Student: The target is a bacterial TPM domain-containing protein: MKLFLFFFSLGLLPFPLQAGENPRVRNLRDLPAFRVLVEHLTPDARQAGISEEAIESQVRANFRKFLPHISLEEREGPSIYIRIVLHKRKAEDLYYGMIGLSIDRPVMVLSSKGDFPTLSQVWERTAVFSGRDPLLGVFEILARLLNQLIEDLKAANPPPR

The starting nanobody, numbered sequentially like the target, is: QVQLQESGGGLEQPGGSLRLSCATSGVGSNIFVIGWYRQAPGKQRELVATFIGVTEKYYADFVEGRFTISRDNAKNTVYLQMNGLRPEDTAVYYCHAIIRDPRHRPAEDYWGQGTQVTVSS

A model of the two together, with the target as the first chain:
Amino acid sequence: MKLFLFFFSLGLLPFPLQAGENPRVRNLRDLPAFRVLVEHLTPDARQAGISEEAIESQVRANFRKFLPHISLEEREGPSIYIRIVLHKRKAEDLYYGMIGLSIDRPVMVLSSKGDFPTLSQVWERTAVFSGRDPLLGVFEILARLLNQLIEDLKAANPPPR
Amino acid sequence: QVQLQESGGGLEQPGGSLRLSCATSGVGSNIFVIGWYRQAPGKQRELVATFIGVTEKYYADFVEGRFTISRDNAKNTVYLQMNGLRPEDTAVYYCHAIIRDPRHRPAEDYWGQGTQVTVSS
């Protein structure tokens, strides 16, 4: 790193590579705590063996492992929101639907007619599921989406040097 | 049902003080924003002060350090301490909240009925 600074007179200054350069990742700066919110499951999802408690436990386990300094015990403020919508096609014993993961953040909107507070979905990912084993498949997808969120949270909040 | 109830308004002299209270009920634990707006006769409603999330606070420029927003979560109450009152602070003051219910409802704005603050000239 210091070696590259000694080449100023040669005009060979590299552009800095910075985490959070993408505005979508930058939306996740300074979020030390979340409330975990699981949307109430559809009957077909419950019959498949999926529960809100199991979803919440997966979220907590992933954060405890990779981002242990982020609190998930808040009752207010920004939220991690999980939505699972499944339908069973009874004739074929096949499930299909979607898994959504999002962050809702209260923000101030700057306006020439007066600034105002609002709630913004500052991060989101959705995946489609189709298969005969929704319990395994949904939790595999949820783990993938959580990994993407954790990577973006780390990128938005790099450790100090 | 969500209810926001303001109290503490009244008549004051310039330079005086009032403390407004907003008691909340029926909200559960899903409040994202809670704070105060005001509306003078013939004017548009304007933001005074608000919490944005757990600890972050915002004050409109006209507050000029005279008002302080605070909360007591044990009482489910948000306060606006108003000091150095001026005649132009005369308005109806409204409690405002943004709340999302995880039972598949979108986030919605909630408003109290308002409390009158009058500062005599």
């Amino acid at each position: 790193m210091k070696l590259f600074l000694f080449f100023f007179s040669l005009g060979l200054l590299p552009f800095p590579l910075q985490a959070g350069e993408n505005p979508r990742v930058r939306n996740l700066r300074d979020l030390p705590a979340f409330r975990v919110l699981v949307e109430h499951l559809t009957p077909d999802a419950r019959q498949a063996g999926i529960s809100e408690e199991a979803i919440e436990s997966q979220v907590r386990a992933n954060f405890r492992k990779f981002l242990p300094h982020i609190s998930l015990e808040e009752r207010e403020g920004p939220s991690i929101y999980i939505r699972i919508v499944l339908h069973k096609r009874k004739a074929e014993d096949l499930y299909y639907g979607m898994i959504g993961l999002s962050i809702d953040r209260p923000v101030m909107v700057l306006s020439s007619k007066g600034d105002f507070p609002t709630l913004s979905q500052v991060w989101e990912r959705t995946a489609v599921f189709s298969g005969r084993d929704p319990l395994l498949g949904v939790f595999e997808i949820l783990a993938r989406l959580l990994n993407q969120l954790i990577e973006d949270l780390k990128a938005a909040n790099p450790p100090p040097r | 049902q969500v209810q926001l109830q303001e109290s503490g308004g009244g008549l004051e002299q310039p330079g005086g003080s009032l403390r407004l209270s907003c008691a909340t009920s029926g909200v559960g634990s899903n409040i994202f924003v809670i704070g105060w707006y005001r509306q003078a006769p013939g004017k548009q409603r304007e933001l005074v002060a608000t919490f944005i999330g757990v600890t972050e606070k915002y004050y409109a420029d006209f507050v000029e350090g005279r008002f302080t927003i605070s909360r007591d979560n044990a009482k489910n109450t948000v306060y606006l301490q108003m000091n150095g009152l001026r005649p132009e602070d005369t308005a109806v003051y409204y409690c405002h909240a943004i709340i999302r219910d995880p039972r598949h409802r979108p986030a919605e704005d909630y408003w109290g009925q308002g409390t009158q603050v009058t500062v005599s000239s």

Tutor: All structures and outcomes here are computed predictions, not measurements, and real binding may differ.

Student: The first design pairs Y58L with H96G. Tyr58 in CDR2 touches target Met108 and hydrogen-bonds to Asp115, while His96 in CDR3 has no stable target contact. What happens?

Tutor: It is predicted to bind far worse than the starting nanobody, our reference, with no reliable binding pose. Leucine cannot make tyrosine's hydrogen bond, and glycine may loosen the base of CDR3. Either could be responsible.

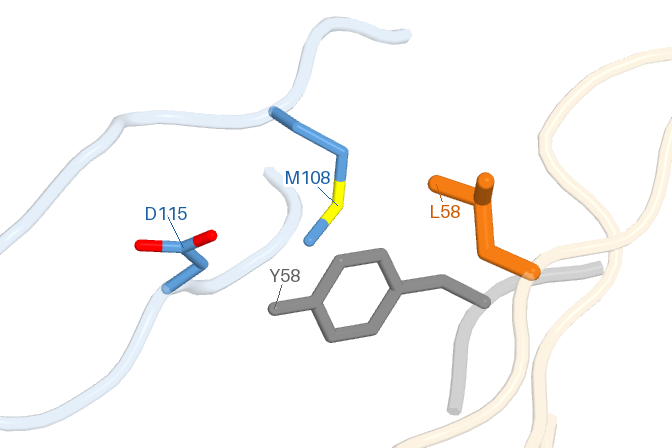
Y58L beside target Met108 and Asp115, with the old side chain gray, the new one orange and target residues blue. Throughout, dashed lines are the polar contacts of just the one model drawn; some don't hold up in repeat predictions, and the text doesn't count them.

Student: What about I52L with R100Y? Ile52 in CDR2 lies against target Pro106 and Met108. Arg100 in CDR3 touches target Tyr81 and forms a salt bridge with Asp104.

Tutor: The pair is predicted to be neutral. Leu52 keeps both contacts and adds target Pro117. Tyr100 loses the salt bridge but meets target Leu37 and hydrogen-bonds to Tyr81, which may compensate.

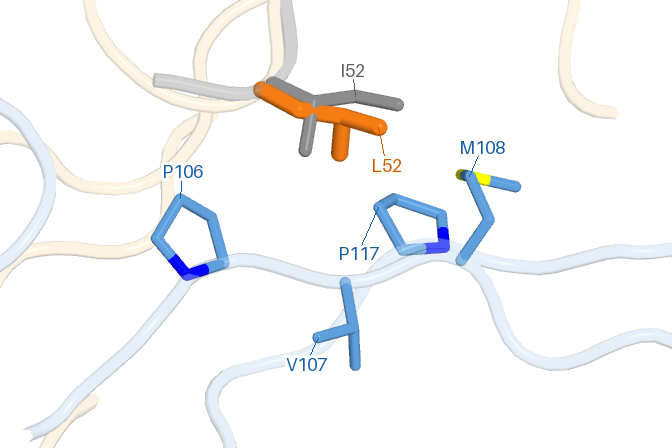
I52L with target Pro106, Val107, Met108 and Pro117.

Student: And V33M with H96I? Val33 in CDR1 rests on target Pro117, and His96 has no lasting contact.

Tutor: The predicted effect is strongly negative, and no dependable pose emerges. Methionine may be too long for the space, or His96 may support the nanobody's own structure.

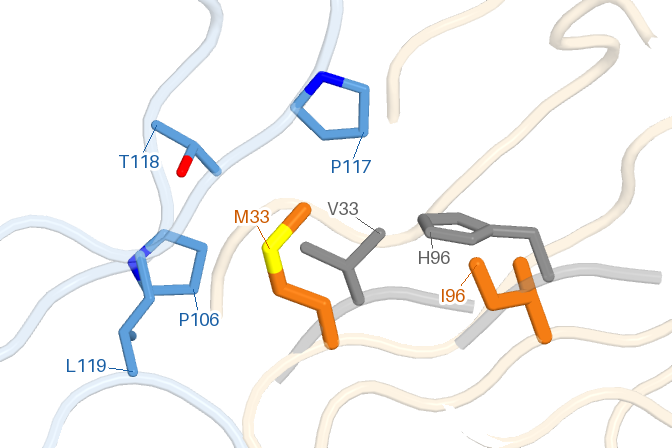
V33M and H96I with target Pro106, Pro117, Thr118 and Leu119.

Student: Suppose R100Y comes with S29R. Ser29 in CDR1 only grazes target Arg35 and Arg75, and Arg100 has its contacts with Tyr81 and Asp104.

Tutor: That is predicted to be harmless, but no improvement. Arg29 touches target Arg75 and makes a backbone hydrogen bond to Arg35, though nearby positive charges may offset any gain. Tyr100 repeats its earlier contacts, suggesting the salt bridge is replaceable.

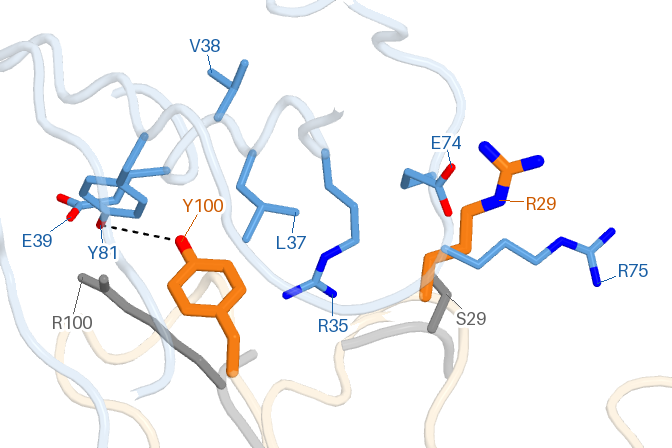
S29R and R100Y near target Arg35, Leu37, Arg75 and Tyr81.

Student: How about G53Y with R103L? Gly53 in CDR2 brushes target Gly77 and Pro106, and Arg103 in CDR3 touches target His40.

Tutor: It is predicted to bind about as well as the reference. Tyr53 meets target Leu31 and Pro78 and hydrogen-bonds to the backbone of target Asp30, while Leu103 keeps the His40 contact. Binder Phe32 trades Pro78 for Leu37. The added contacts bring no evident gain.

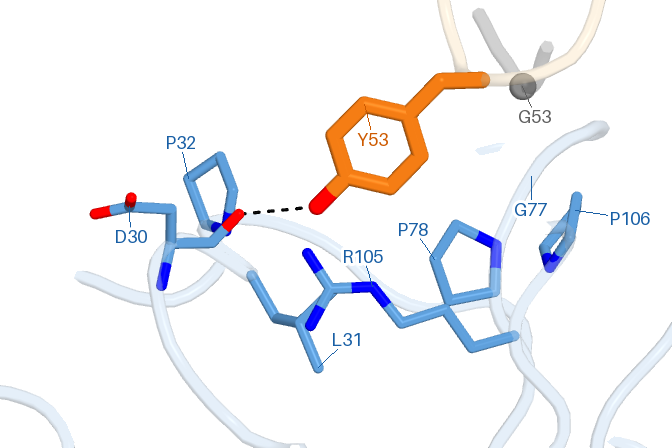
G53Y with target Asp30, Leu31, Gly77, Pro78 and Pro106.

Student: Next, R103L is paired with I98N. Arg103 contacts target His40, and Ile98 in CDR3 sits against target Thr118.

Tutor: This is expected to be a much weaker binder, without a trustworthy pose. Since R103L was tolerated in the previous design, I98N is the likelier cause. A polar amide probably suits this spot less than a hydrophobic side chain.

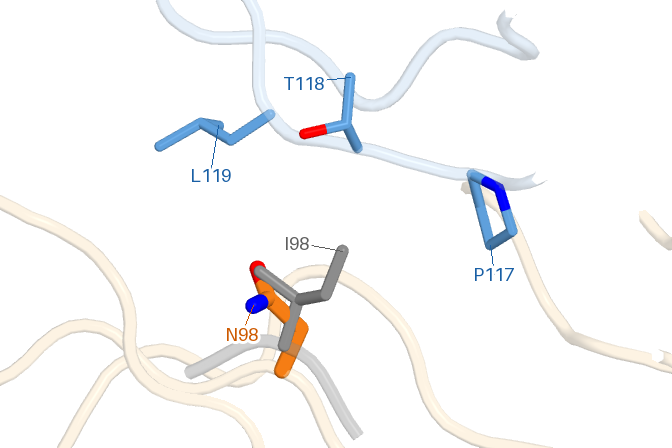
I98N with target Pro117, Thr118 and Leu119.

Student: What do N30H and V54P do? Asn30 in CDR1 touches target Arg35 and Leu37, and Val54 in CDR2 touches target Glu76.

Tutor: Together they are predicted to be beneficial, and this becomes the reference. His30 keeps those contacts, adds target Glu76, and hydrogen-bonds to the backbone of Arg75 and Gly77. Pro54 lies against target Glu74. Binder Val33 gains Pro106, while Phe32 loses Gly77 and Pro78. Histidine may anchor the target loop and proline may stiffen CDR2, but their contributions cannot be separated.

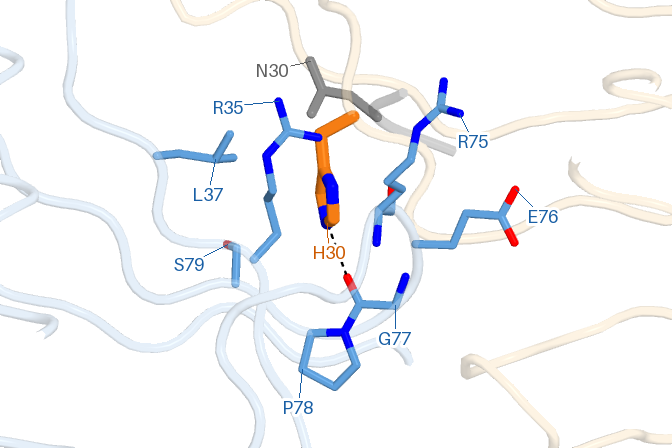
N30H with target Arg35, Leu37, Arg75, Glu76 and Gly77.

Student: What about I98T alone, at the isoleucine that contacts target Thr118?

Tutor: It is predicted to be harmful. Thr98 makes no stable target contact, although binder Arg105 now touches target Arg83. Threonine is branched like isoleucine but smaller and more polar, so hydrophobic bulk seems to matter here.

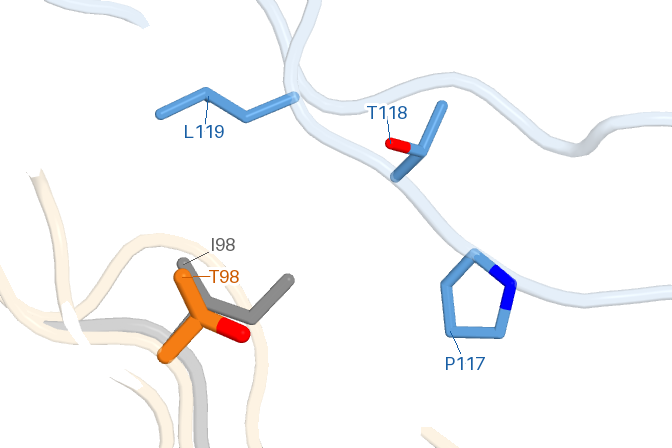
I98T with target Pro117, Thr118 and Leu119.

Student: And V33L? Val33 now touches target Pro106 and Pro117.

Tutor: The predicted effect is negative. Leu33 keeps both and adds target Thr118, and binder Ile98 gains Leu119, but Phe32 loses Pro106. The larger side chain may displace its neighbor, which would also fit the methionine result.

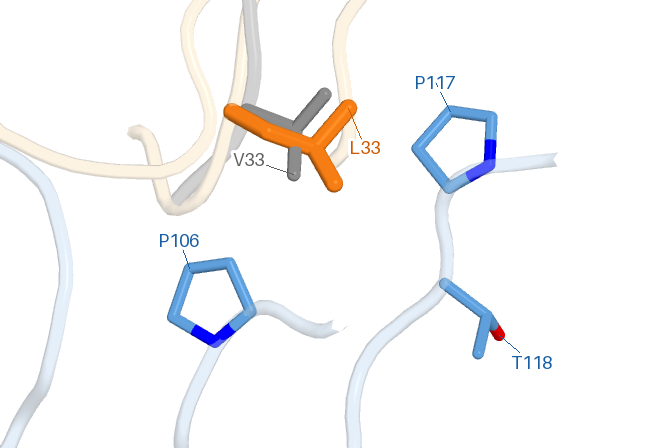
V33L with target Pro106, Pro117 and Thr118.

Student: Then comes I31K with Y58M. Ile31 in CDR1 touches target Glu76 and shares a backbone hydrogen bond with Gly77. Tyr58 contacts target Met108 and Asp115.

Tutor: This design is predicted to bind worse. Lys31 keeps its contacts and adds a salt bridge to Glu76, and binder Ile98 gains Leu119. Met58 retains only Met108, so losing the Asp115 hydrogen bond may outweigh the salt bridge, though lysine could carry its own cost.

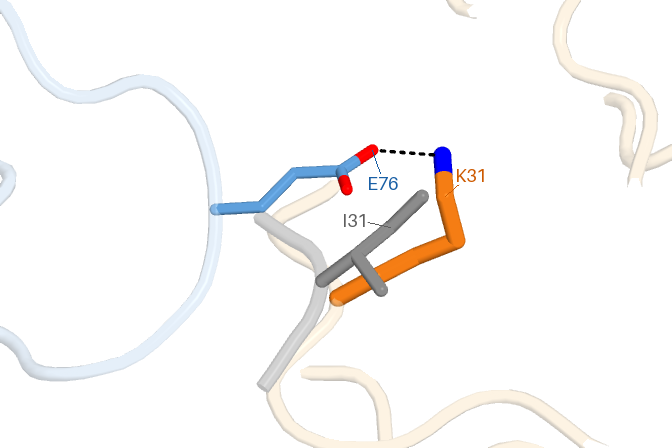
I31K beside target Glu76.

Student: What of H30D with H104T? His30 touches target Arg35, Leu37 and Glu76 and bonds to the loop backbone. His104 in CDR3 touches target Glu39.

Tutor: They are predicted to be deleterious. Asp30 forms a salt bridge with Arg35 but gives up histidine's other contacts, and Thr104 loses Glu39. Binder Ser29 gains a backbone hydrogen bond to Arg35, and Phe32 trades Pro106 for Leu37. The new charge pair apparently does not cover the losses.

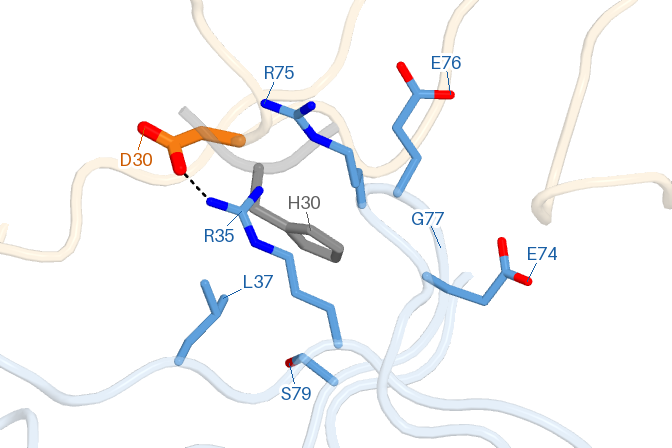
H30D with target Arg35, Leu37, Arg75, Glu76 and Gly77.

Student: How about S29F with E56K? Ser29 only skims target Arg35, and Glu56 in CDR2 has no stable target contact.

Tutor: This is expected to be a stronger binder and becomes the reference. Neither new residue gains a contact. Elsewhere, binder Phe32 regains Gly77 and Ile52 picks up Pro106 and Pro117, while Val33 loses Pro106 and Arg103 loses His40. The contacts do not clearly explain the gain, which may be indirect.

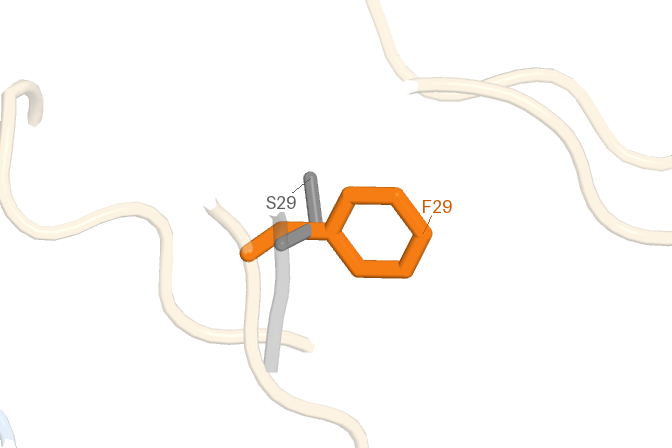
S29F, with no target residue close enough to be drawn.

Student: And A107M? Ala107 in CDR3 is at the edge of contact with target Leu119.

Tutor: That substitution is predicted to be harmful. Despite its length, Met107 makes no steady contact with the target. It might disturb CDR3, but the contacts give no clear reason.

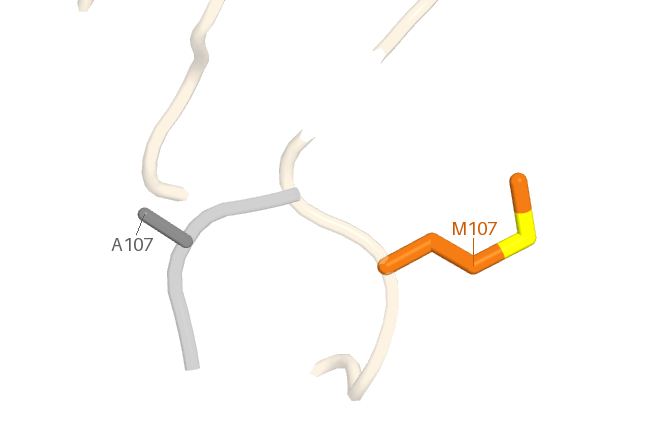
A107M, with the old binder laid onto the new pose and no target residue close enough to be drawn.

Student: What about V33R with T50Y? Val33 and Thr50, in CDR2, both rest on target Pro117.

Tutor: The design is predicted to bind far worse, and no convincing pose remains. Large side chains probably crowd the proline, and arginine also brings charge to a nonpolar contact.

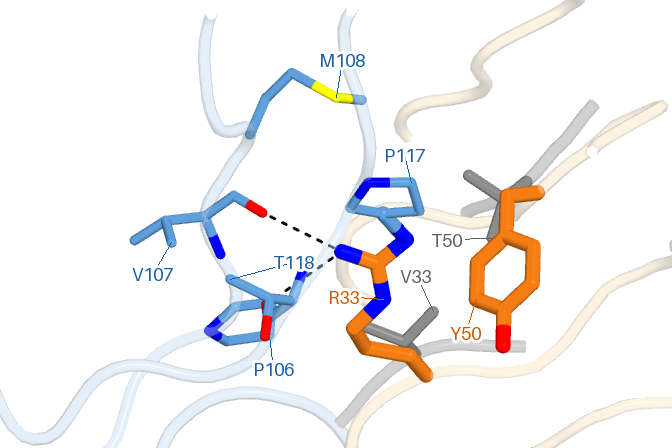
V33R and T50Y near target Pro106, Met108 and Pro117.

Student: Next is I31D with Y58I. Ile31 contacts target Glu76 and Gly77, and Tyr58 contacts target Met108 and Asp115.

Tutor: The pair is predicted to be strongly deleterious. Asp31 keeps the backbone hydrogen bond but puts a negative charge beside Glu76, and Ile58 loses Asp115. Binder Asn73 gains a hydrogen bond to Glu76, but Pro54 leaves Glu74 and Pro102 loses its backbone bond to His40. Repulsion and the missing tyrosine hydroxyl may both contribute.

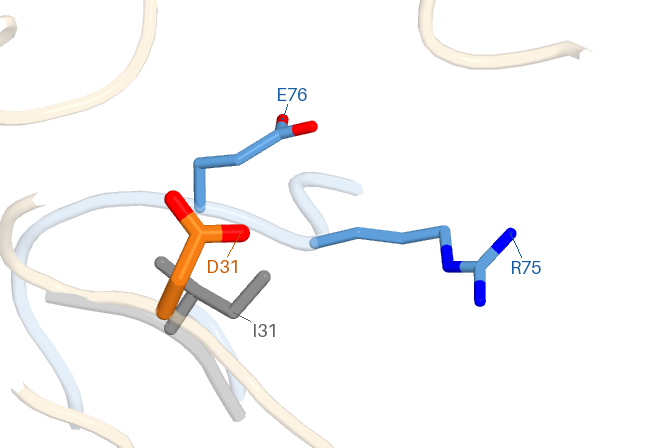
I31D with target Arg75 and Glu76.

Student: And P54H, where the proline lies against target Glu74?

Tutor: It is predicted to be neutral, so proline stays. His54 only brushes target Glu74 and Glu76, suggesting that neither proline's rigidity nor its contact is essential.

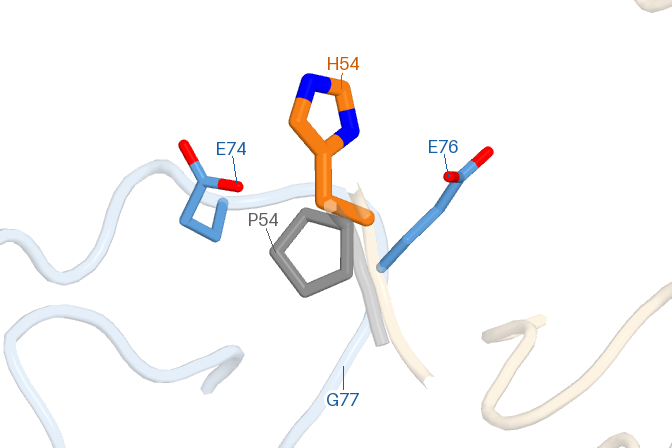
P54H with target Glu74, Glu76 and Gly77.

Student: What does F32Y do? Phe32 in CDR1 touches target Gly77, Ser79, Asp104, Pro106 and Leu119.

Tutor: It is predicted to be helpful and becomes the reference. Tyr32 keeps all those contacts except Gly77 and hydrogen-bonds to Ser79. The ring probably fills the same space while its hydroxyl finds a polar partner.

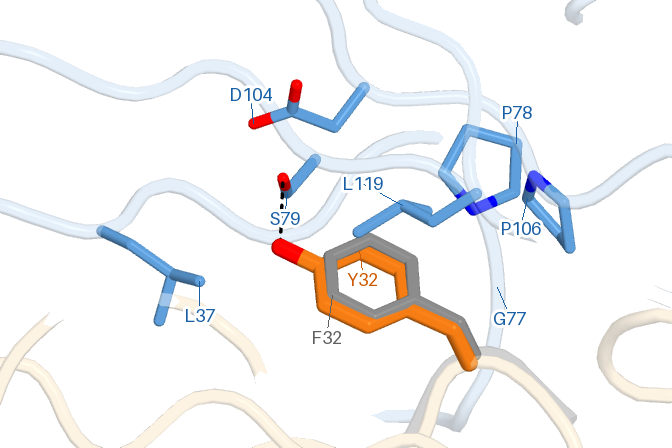
F32Y with target Gly77, Ser79, Asp104, Pro106 and Leu119.

Student: Which design is best overall?

Tutor: That last one, carrying S29F, N30H, F32Y, V54P and E56K. It is predicted to bind far better than the starting nanobody, with a confidently modelled interface.

Its sequence is: QVQLQESGGGLEQPGGSLRLSCATSGVGFHIYVIGWYRQAPGKQRELVATFIGPTKKYYADFVEGRFTISRDNAKNTVYLQMNGLRPEDTAVYYCHAIIRDPRHRPAEDYWGQGTQVTVSS

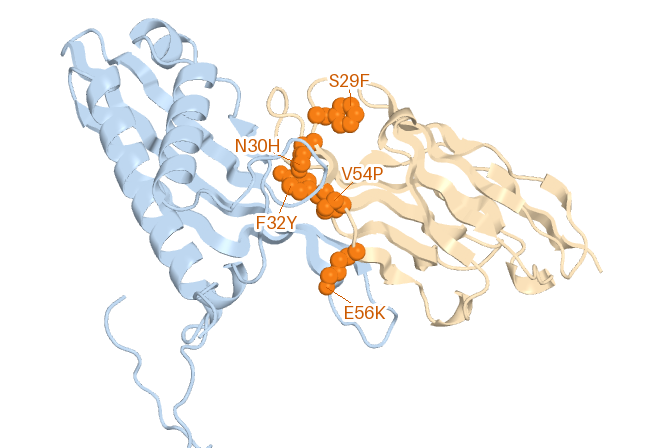
The final complex, with the target pale blue, the binder pale orange and side chains that differ from the start as orange spheres.

Student: So what does this target want from a binder?

Tutor: The predictions favor an aromatic ring at binder position 32, preferably tyrosine to bond with target Ser79. The hydrophobic target strands around Pro106, Met108, Pro117 and Leu119 suit compact residues at binder positions 33 and 50, isoleucine or leucine at 52, and isoleucine at 98. Binder Tyr58 seems worth keeping for its hydrogen bond to target Asp115, although it was never changed alone.

The target loop around Glu76 is held by binder His30, the backbone of Ile31 and a salt bridge from framework Arg71. Binder positions 54, 100 and 103 look more tolerant.

The predictions argue against enlarging binder position 33 or 107, putting small polar residues at 98, or placing an acid beside target Glu76, and they suggest caution with His96. They also show that an added contact or salt bridge need not improve a design, especially when existing packing or hydrogen bonds are lost with it.